Designing a nanobody against a Sphingomonas helix-turn-helix protein

The target was a helix-turn-helix domain-containing protein from Sphingomonas, or possibly one domain of it: MDSNLTMLAALELAVRRIGGQSATARCRGVSQPTVHNWLRKAKKCPPEHVLGMEAASEVSRHDLRPDLYPREDATPTPAAPPLIEQARS

The starting binder was a nanobody (VHH) of 118 residues: EVQLQESGGGLVQAGGSLRLSCAASGSSSSIYTAGWYRQAPGKQREVVAVIDSEGGAAYVDSVKGRFTISRDNAKNTVYLQMNSLKPEDTAVYYCNVDFEDEDLPDEWGKGTLVTVSS

Predicted structure:
Amino acid sequence: MDSNLTMLAALELAVRRIGGQSATARCRGVSQPTVHNWLRKAKKCPPEHVLGMEAASEVSRHDLRPDLYPREDATPTPAAPPLIEQARS
Amino acid sequence: EVQLQESGGGLVQAGGSLRLSCAASGSSSSIYTAGWYRQAPGKQREVVAVIDSEGGAAYVDSVKGRFTISRDNAKNTVYLQMNSLKPEDTAVYYCNVDFEDEDLPDEWGKGTLVTVSS
């Protein structure tokens, strides 16, 4: 399934859960036409708004932008090796 | 004037399945996006699933893996397949449709009752 199609549907769901485009605009500190353009033109959540939209809507960052926030899958666990809790600790 | 025609509701035992339909066949415009909402007794109407203009879908967490939204553009119809139903899913289900023509207002269905017995 195409991730871009899923991104638009995820954004639409988030906007509807927040209470519509005007409510979303107030929540994110942008104009309502900006939210309209996210939906009709960009068809995905802007990167800088993904985490705020997740917090306000409970739509996962992994659904809003799977290209920026991939889910853990069958590949190795990235939270362990790269940095924070590093495997060597 | 166009009203959406919802069908498929009814009484079902927990664990059962229902398929809801929402037809916008009287509209002058194709469906852009659509959503299914539900309103349980004493609660506000809430969105449960949406489908975008290209068939992509998103769901609230409480229904993920159990509900599937789909569309048939030739029939201008949106569907909600509800599996593994729980008593908590009992509600009046509504569809809401945005049209490709941005000048048309969105449309609501009249609602279809889904009752899930324990």

The site lay mainly on the target's helices. One stretch presented the nonpolar L8, A9 and L13 alongside the charged E12, R16 and R17, and another supplied H36, L39 and R40, with K43 in a nearby loop. In the starting complex, the binder's CDR2 residues V50, D52 and A58 covered the nonpolar patch, while its framework residues Y37, V47 and V60 met target R16 and R17. Binder Y32 in CDR1 and E102 in CDR3 lay against target R40, and CDR3 also reached target R16 through N96 and D98.

All structures and binding outcomes here were computed, and none was checked by experiment. Residues are numbered sequentially along each chain, not by an antibody scheme. Each step made one mutation in the binder and was compared with the best design so far.

Step 1. A58P was predicted to bind about as well as the starting design. In CDR2, the alanine had rested against target A9 and L13, whereas the proline kept no consistent contact. The binder shifted, losing some CDR2 contacts with target L8, A9 and L13, while its T33, Y37 and N96 made new hydrogen bonds with target R16. These changes may have offset each other, and the starting design was kept.

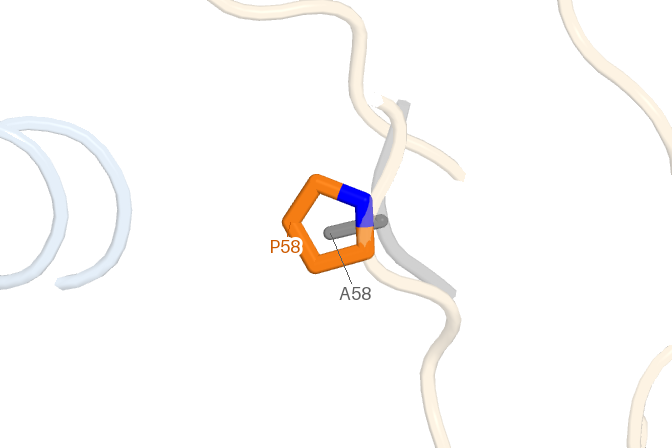
A58P, with the old binder laid onto the new pose and the old side chain in gray and the new in orange; target residues, blue in the close-ups, are too distant to be drawn here. Dashes in these pictures mark polar contacts in a single prediction; the text follows the consensus of the predictions, so the two can differ.

Step 2. Y59E was strongly disfavored by the calculation and was dropped. This CDR2 tyrosine had only grazed target L13, yet with glutamate the model could not place the binder with confidence. So little direct contact does not explain the loss. The ring may have supported the binder's own structure, or a charge may have been unwelcome beside the nonpolar patch.

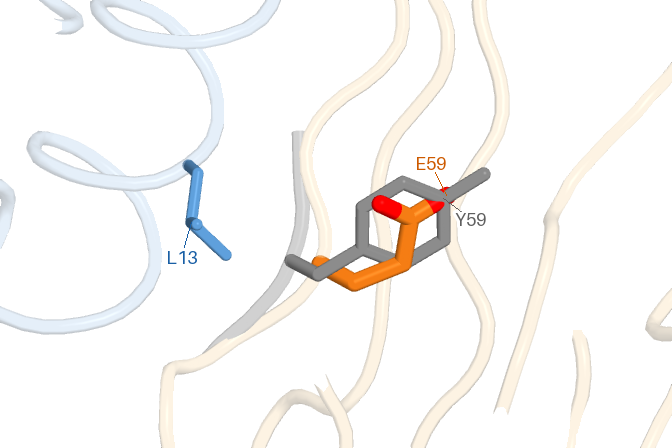
Y59E near target L13, with the variant laid onto the earlier design's pose.

Step 3. G56I was predicted to boost binding, and it became the best design so far. The CDR2 glycine had lightly brushed target T6 and A9, but the isoleucine found no lasting partner. Instead the pose moved: binder Y32 gained a hydrogen bond to target E12 and packing against E12 and L39, while binder V47 and V50 left target L13 and binder D52 left target L8. The benefit therefore seemed to come from repositioning the binder.

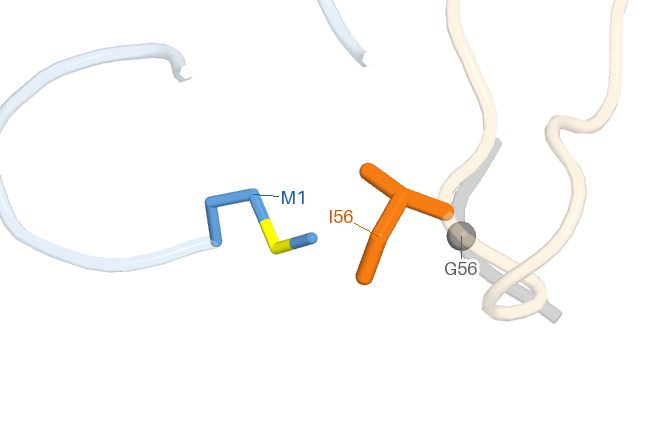
G56I and target M1, with the old binder laid onto the new pose.

Step 4. S53F made the design much less likely to bind, by the model, and was discarded. The CDR2 serine had hydrogen-bonded to target E12 through both its backbone and its side chain. With phenylalanine, no reliable complex emerged. A small hydroxyl suits a nearby carboxylate, and the bulky ring probably removed that pairing while crowding the space around it.

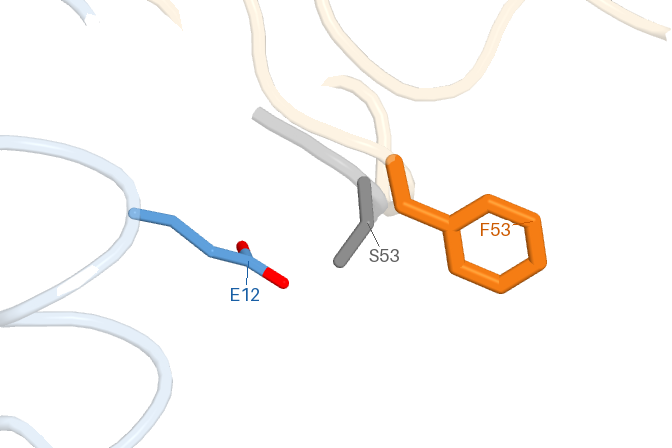
S53F beside target E12, with the variant laid onto the earlier design's pose.

Step 5. D106M was predicted to bind far better and was carried forward together with G56I. The CDR3 aspartate had lain against target G20 and Q21 and hydrogen-bonded to target S22, whereas the methionine only skimmed target R16 and Q21. As the binder moved, its Y32 gave up the contacts with target E12 and regained a hydrogen bond to the backbone of target L39. Binder T33 now bonded to target E12, and binder Y37 pressed against target R16. Since methionine itself touched so little, the aspartate's bonds may have been holding the binder in a poorer position.

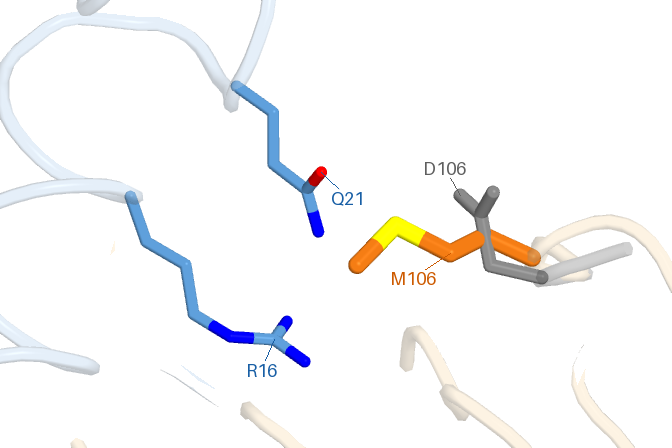
D106M with target R16 and Q21, the old binder laid onto the new pose.

Step 6. N96D was predicted to diminish binding sharply, so the asparagine stayed. Its hydrogen bond from CDR3 to target R16 became a salt bridge, which might look like an upgrade. However, the pose shifted, and binder T33, V50 and E102 lost contacts with target R16, E12 and H36, respectively. Binder A58 gained a contact with target L5. One possible reason for the decline is that an extra negative charge was costly to bury near binder D98 and target E12.

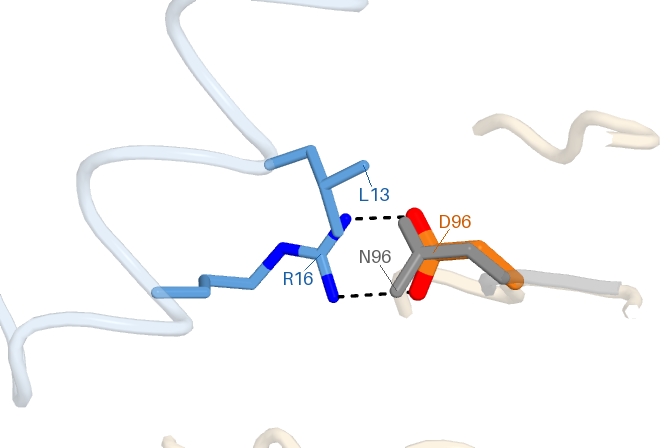
N96D with target L13 and R16, the old binder laid onto the new pose.

Step 7. D52S left predicted binding essentially unchanged and was not adopted. Serine preserved this CDR2 position's packing against target L8 and A9 but lacked the aspartate's hydrogen bond to target T6. Elsewhere, binder T33 lost its hydrogen bonds to target E12 and R16, while binder E102 gained a salt bridge with target R40 and binder I56 met target A9. A compact side chain seemed sufficient at position 52, with or without a charge.

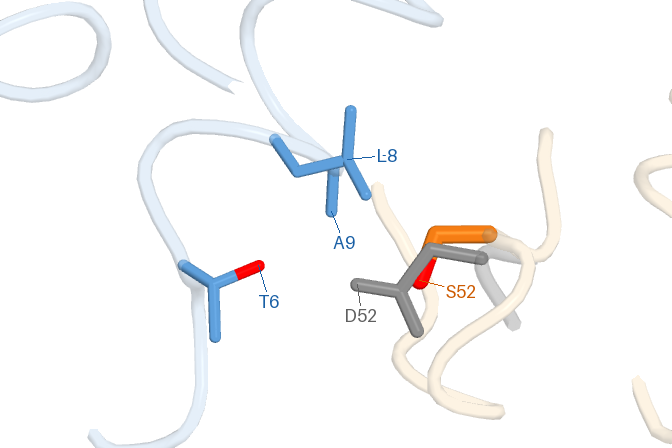
D52S among target T6, L8 and A9.

Step 8. With D98F, the design was predicted to bind far worse, and the mutation was rejected. The CDR3 aspartate had formed a salt bridge with target R40, though it also sat near the like-charged target E12. Phenylalanine replaced both interactions with packing against target E12, L39 and R40. The binder slid, bringing its V50 and A58 onto target L5 and breaking the hydrogen bonds from its T33 and Y37 to target R16. The salt bridge and the smaller side chain were apparently worth more than relief from the repulsion.

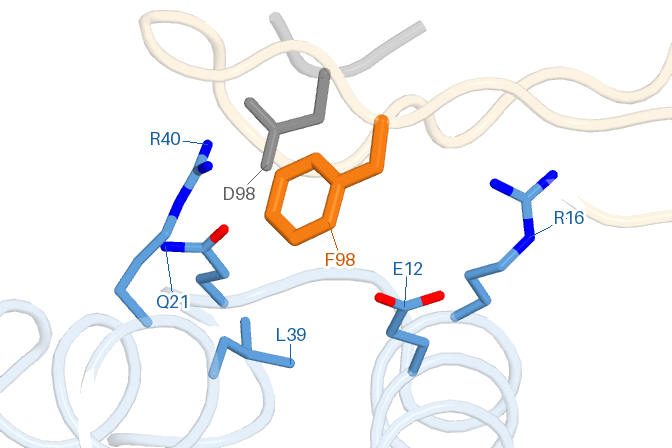
D98F surrounded by target E12, R16, Q21, L39 and R40.

Step 9. I56G, which reversed the earlier CDR2 mutation, was favored by the calculation and gave the new best design so far. The isoleucine had by now settled against target L5 and T6, whereas glycine made only glancing contact with target N4, T6 and A9. With the side chain gone, binder A57 formed a backbone-to-backbone hydrogen bond with target N4, and binder V50 reached target A9. Glycine probably let the loop approach more closely. Isoleucine had been preferred alongside D106 and glycine alongside M106, so the same residue could help or hinder depending on the rest of the design.

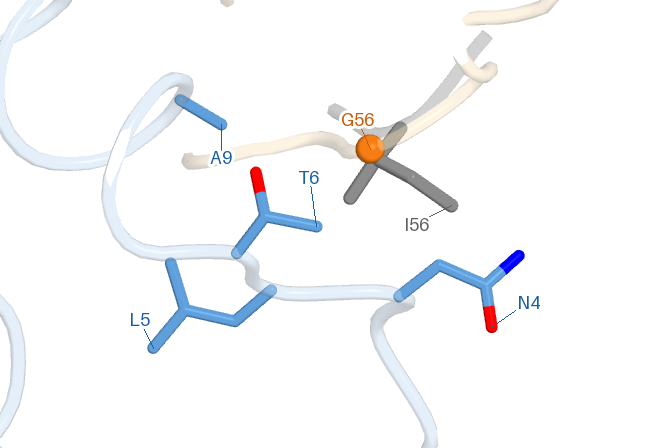
I56G next to target N4, L5, T6 and A9.

Step 10. F99I was predicted to diminish binding and was set aside. The phenylalanine's contribution from CDR3 had been a backbone hydrogen bond to target R40, which isoleucine did not keep. Its neighbors also suffered: binder N96 lost its hydrogen bond to target R16, and binder D98 and E100 lost their salt bridge and backbone hydrogen bond, respectively, to target R40. Isoleucine branches close to the backbone and may have distorted this stretch of the loop.

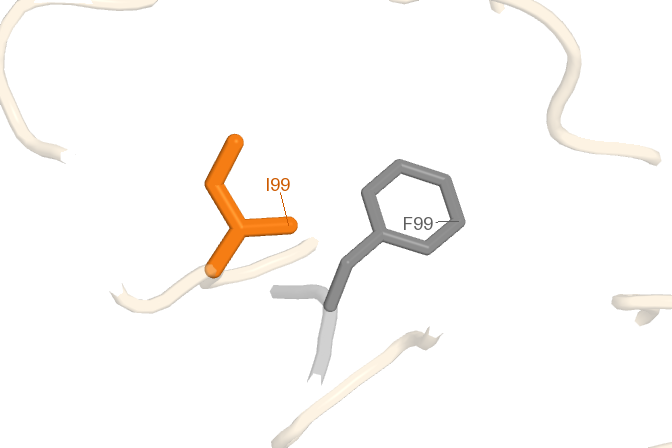
F99I, with no target residue near enough to be drawn.

Step 11. The calculation heavily disfavored T33W, and threonine was retained. In CDR1 it had both touched and hydrogen-bonded to target E12. Tryptophan kept the touch but not the bond, and binder V50 came away from target A9. The large indole probably did not fit a spot suited to a small polar group.

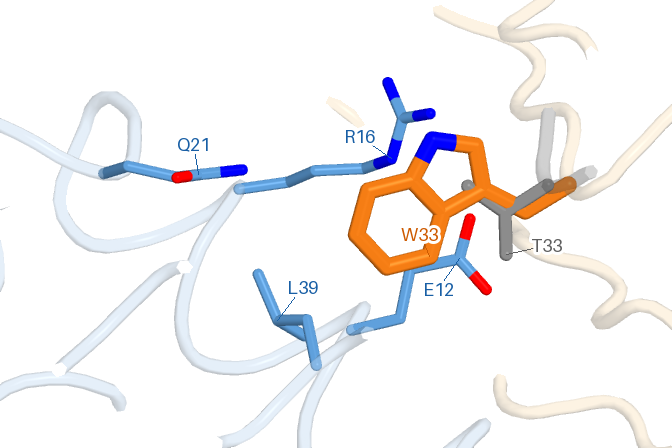
T33W among target E12, R16, Q21 and L39.

Step 12. E102P was neither favored nor disfavored by the calculation, so the best design so far stood. The CDR3 glutamate had hydrogen-bonded to target H36 and leaned on target R40, while proline made no persistent contact. Because the rest of the interface held, those interactions appeared to be dispensable.

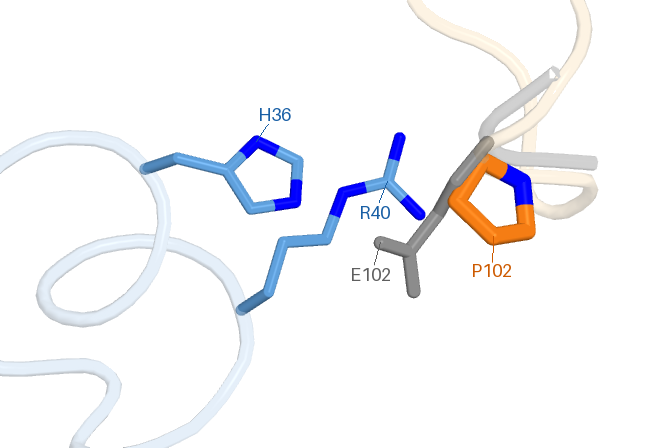
E102P near target H36 and R40.

Step 13. G35N was less likely to bind, by the model, and was not kept. The CDR1 glycine had scarcely reached target R16, whereas the asparagine lay against it, as did binder M106 in this variant. But binder Y37 lost its hydrogen bond to that arginine, and binder T33 lost its bond to target E12. The added side chain seems to have taken up room that these polar pairings needed.

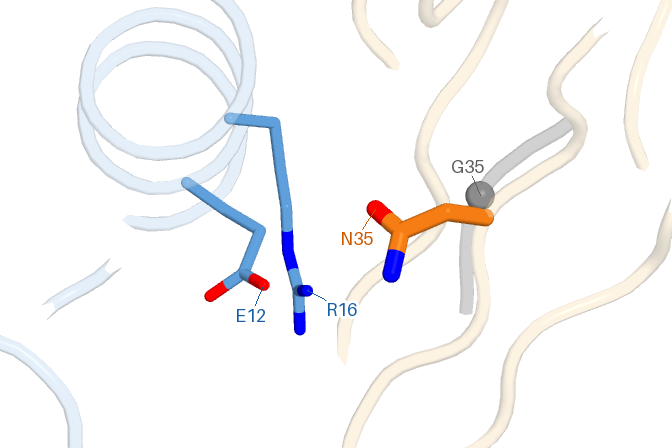
G35N with target E12 and R16.

Step 14. F99M made no real difference to predicted binding, and phenylalanine remained. Methionine preserved the backbone hydrogen bond from CDR3 to target R40, with no other contacts changing. An aromatic ring was thus unnecessary here. Like phenylalanine and unlike isoleucine, methionine is unbranched at the beta carbon, which supported the idea that this position mattered through loop shape.

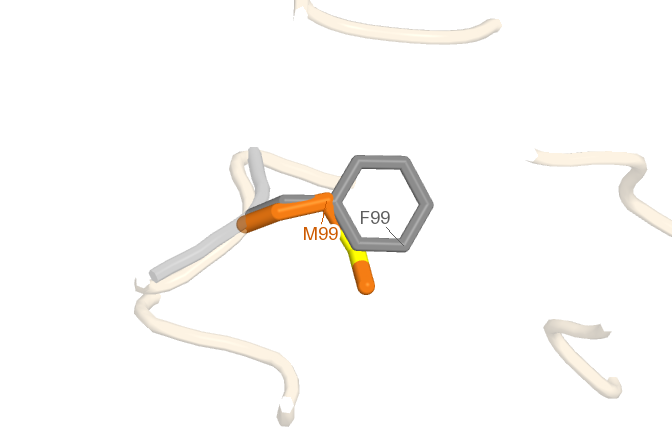
F99M, with no target residue within drawing distance.

Step 15. Y32K was predicted to bind worse and was passed over. The CDR1 tyrosine had hydrogen-bonded to the backbone of target L39 and rested along target R40. Lysine still lay along R40, but it lost the hydrogen bond and put a positive charge beside that arginine. Binder E100 also lost its backbone bond to target R40. A new salt bridge between binder E54 and target K43 evidently did not make up for this.

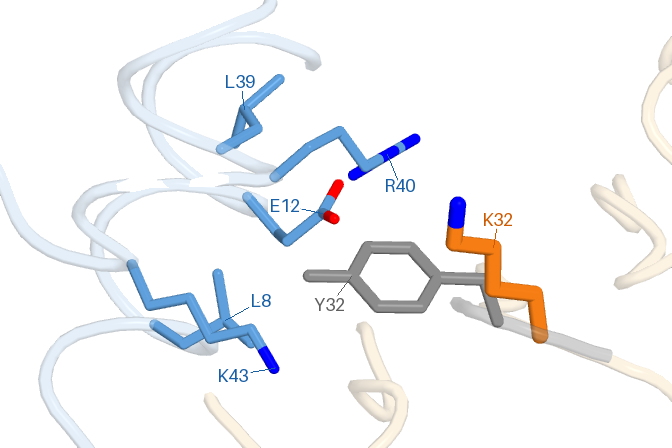
Y32K amid target L8, E12, L39, R40 and K43.

Step 16. Y32R left the design about as likely to bind as before, by the model, and tyrosine was kept. Like lysine, arginine lost the bond to target L39 and brought a like charge against target R40. However, it also formed a salt bridge with target E12, and the backbone bond from binder E100 survived. Finding an acidic partner plausibly paid for the repulsion, which would explain why the two basic residues fared differently.

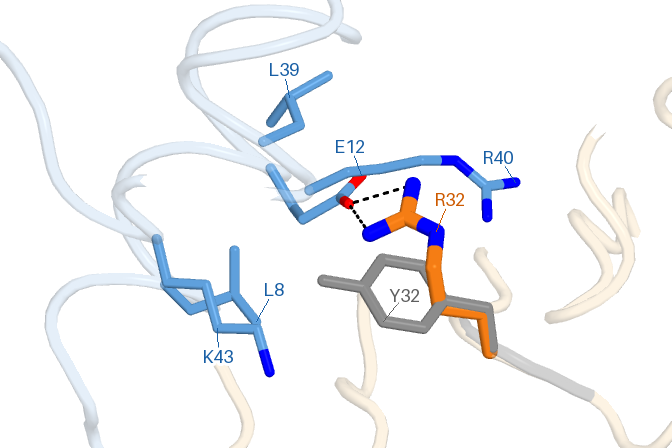
Y32R amid target L8, E12, L39, R40 and K43.

Step 17. G55L was predicted to diminish binding greatly and was abandoned. The CDR2 glycine had made only a faint contact with target N4. Leucine lay against target L5 and K43, but with the binder in a different pose altogether. Glycine can adopt backbone angles that other residues resist, so leucine may have strained the turn or left too little room for the previous pose.

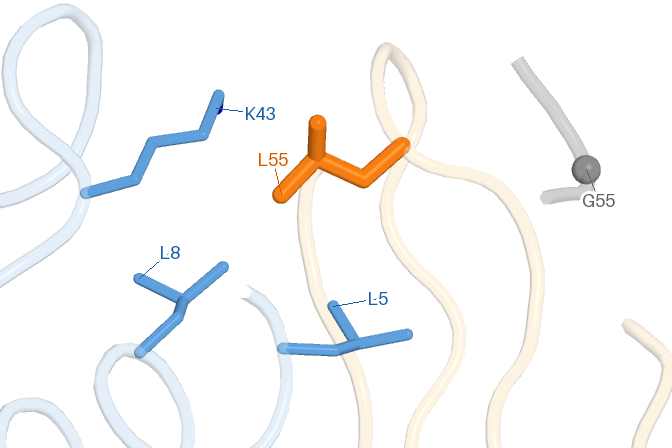
G55L with target L5, L8 and K43, the old binder laid onto the new pose.

Step 18. T33S was predicted to bind about equally well and did not replace the threonine. Serine gave up the packing against target E12 but kept the hydrogen bond to it. Taken with the tryptophan result, this suggested that a small hydroxyl-bearing side chain suited this CDR1 position and that threonine's methyl group added little.

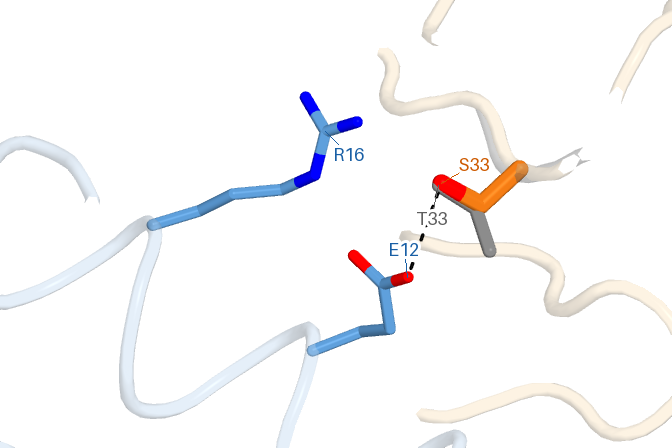
T33S beside target E12 and R16.

The best design overall was the one reached in step 9: EVQLQESGGGLVQAGGSLRLSCAASGSSSSIYTAGWYRQAPGKQREVVAVIDSEGGAAYVDSVKGRFTISRDNAKNTVYLQMNSLKPEDTAVYYCNVDFEDEDLPMEWGKGTLVTVSS

Because G56I had been reversed, it differed from the start only by D106M. It was predicted to bind far better than the starting design, and its interface was modelled with confidence.

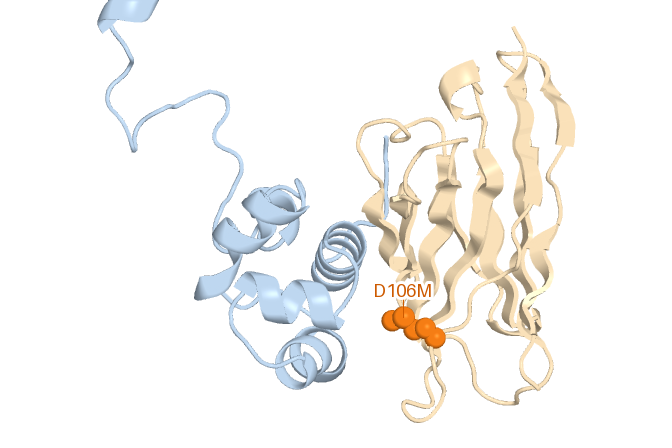
The whole final complex, with the target in pale blue, the binder in pale orange and the side chain that differs from the start as orange spheres.

The predictions favored a binder that covered the target's A9 and L13 patch with compact nonpolar residues and met the surrounding charges with well-placed polar groups. Binder V47, V50, A58 and V60 supplied the packing from target A9 to R17, although the valines were never varied and position 58 tolerated proline. Target E12 was best met by a small hydroxyl at binder position 33, and target R16 by the neutral hydrogen-bonding groups of binder Y37 and N96. Target R40 paired with an aspartate at binder position 98 and the backbone at 99 and 100, with phenylalanine or methionine at 99. Tyrosine at binder position 32 bridged target L39 and R40, and arginine did about as well. Binder positions 52 and 102 accepted the substitutions tried.

The calculations also favored methionine over aspartate at binder position 106 and, with that methionine present, glycine at 35, 55 and 56. They argued against bulky residues at 33, 53, 55 and 98, acidic residues at 59 and 96, isoleucine at 99 and lysine at 32. New contacts made by a mutated side chain generally did not improve predicted binding when they came at the cost of the existing bonds to target E12, R16 and R40.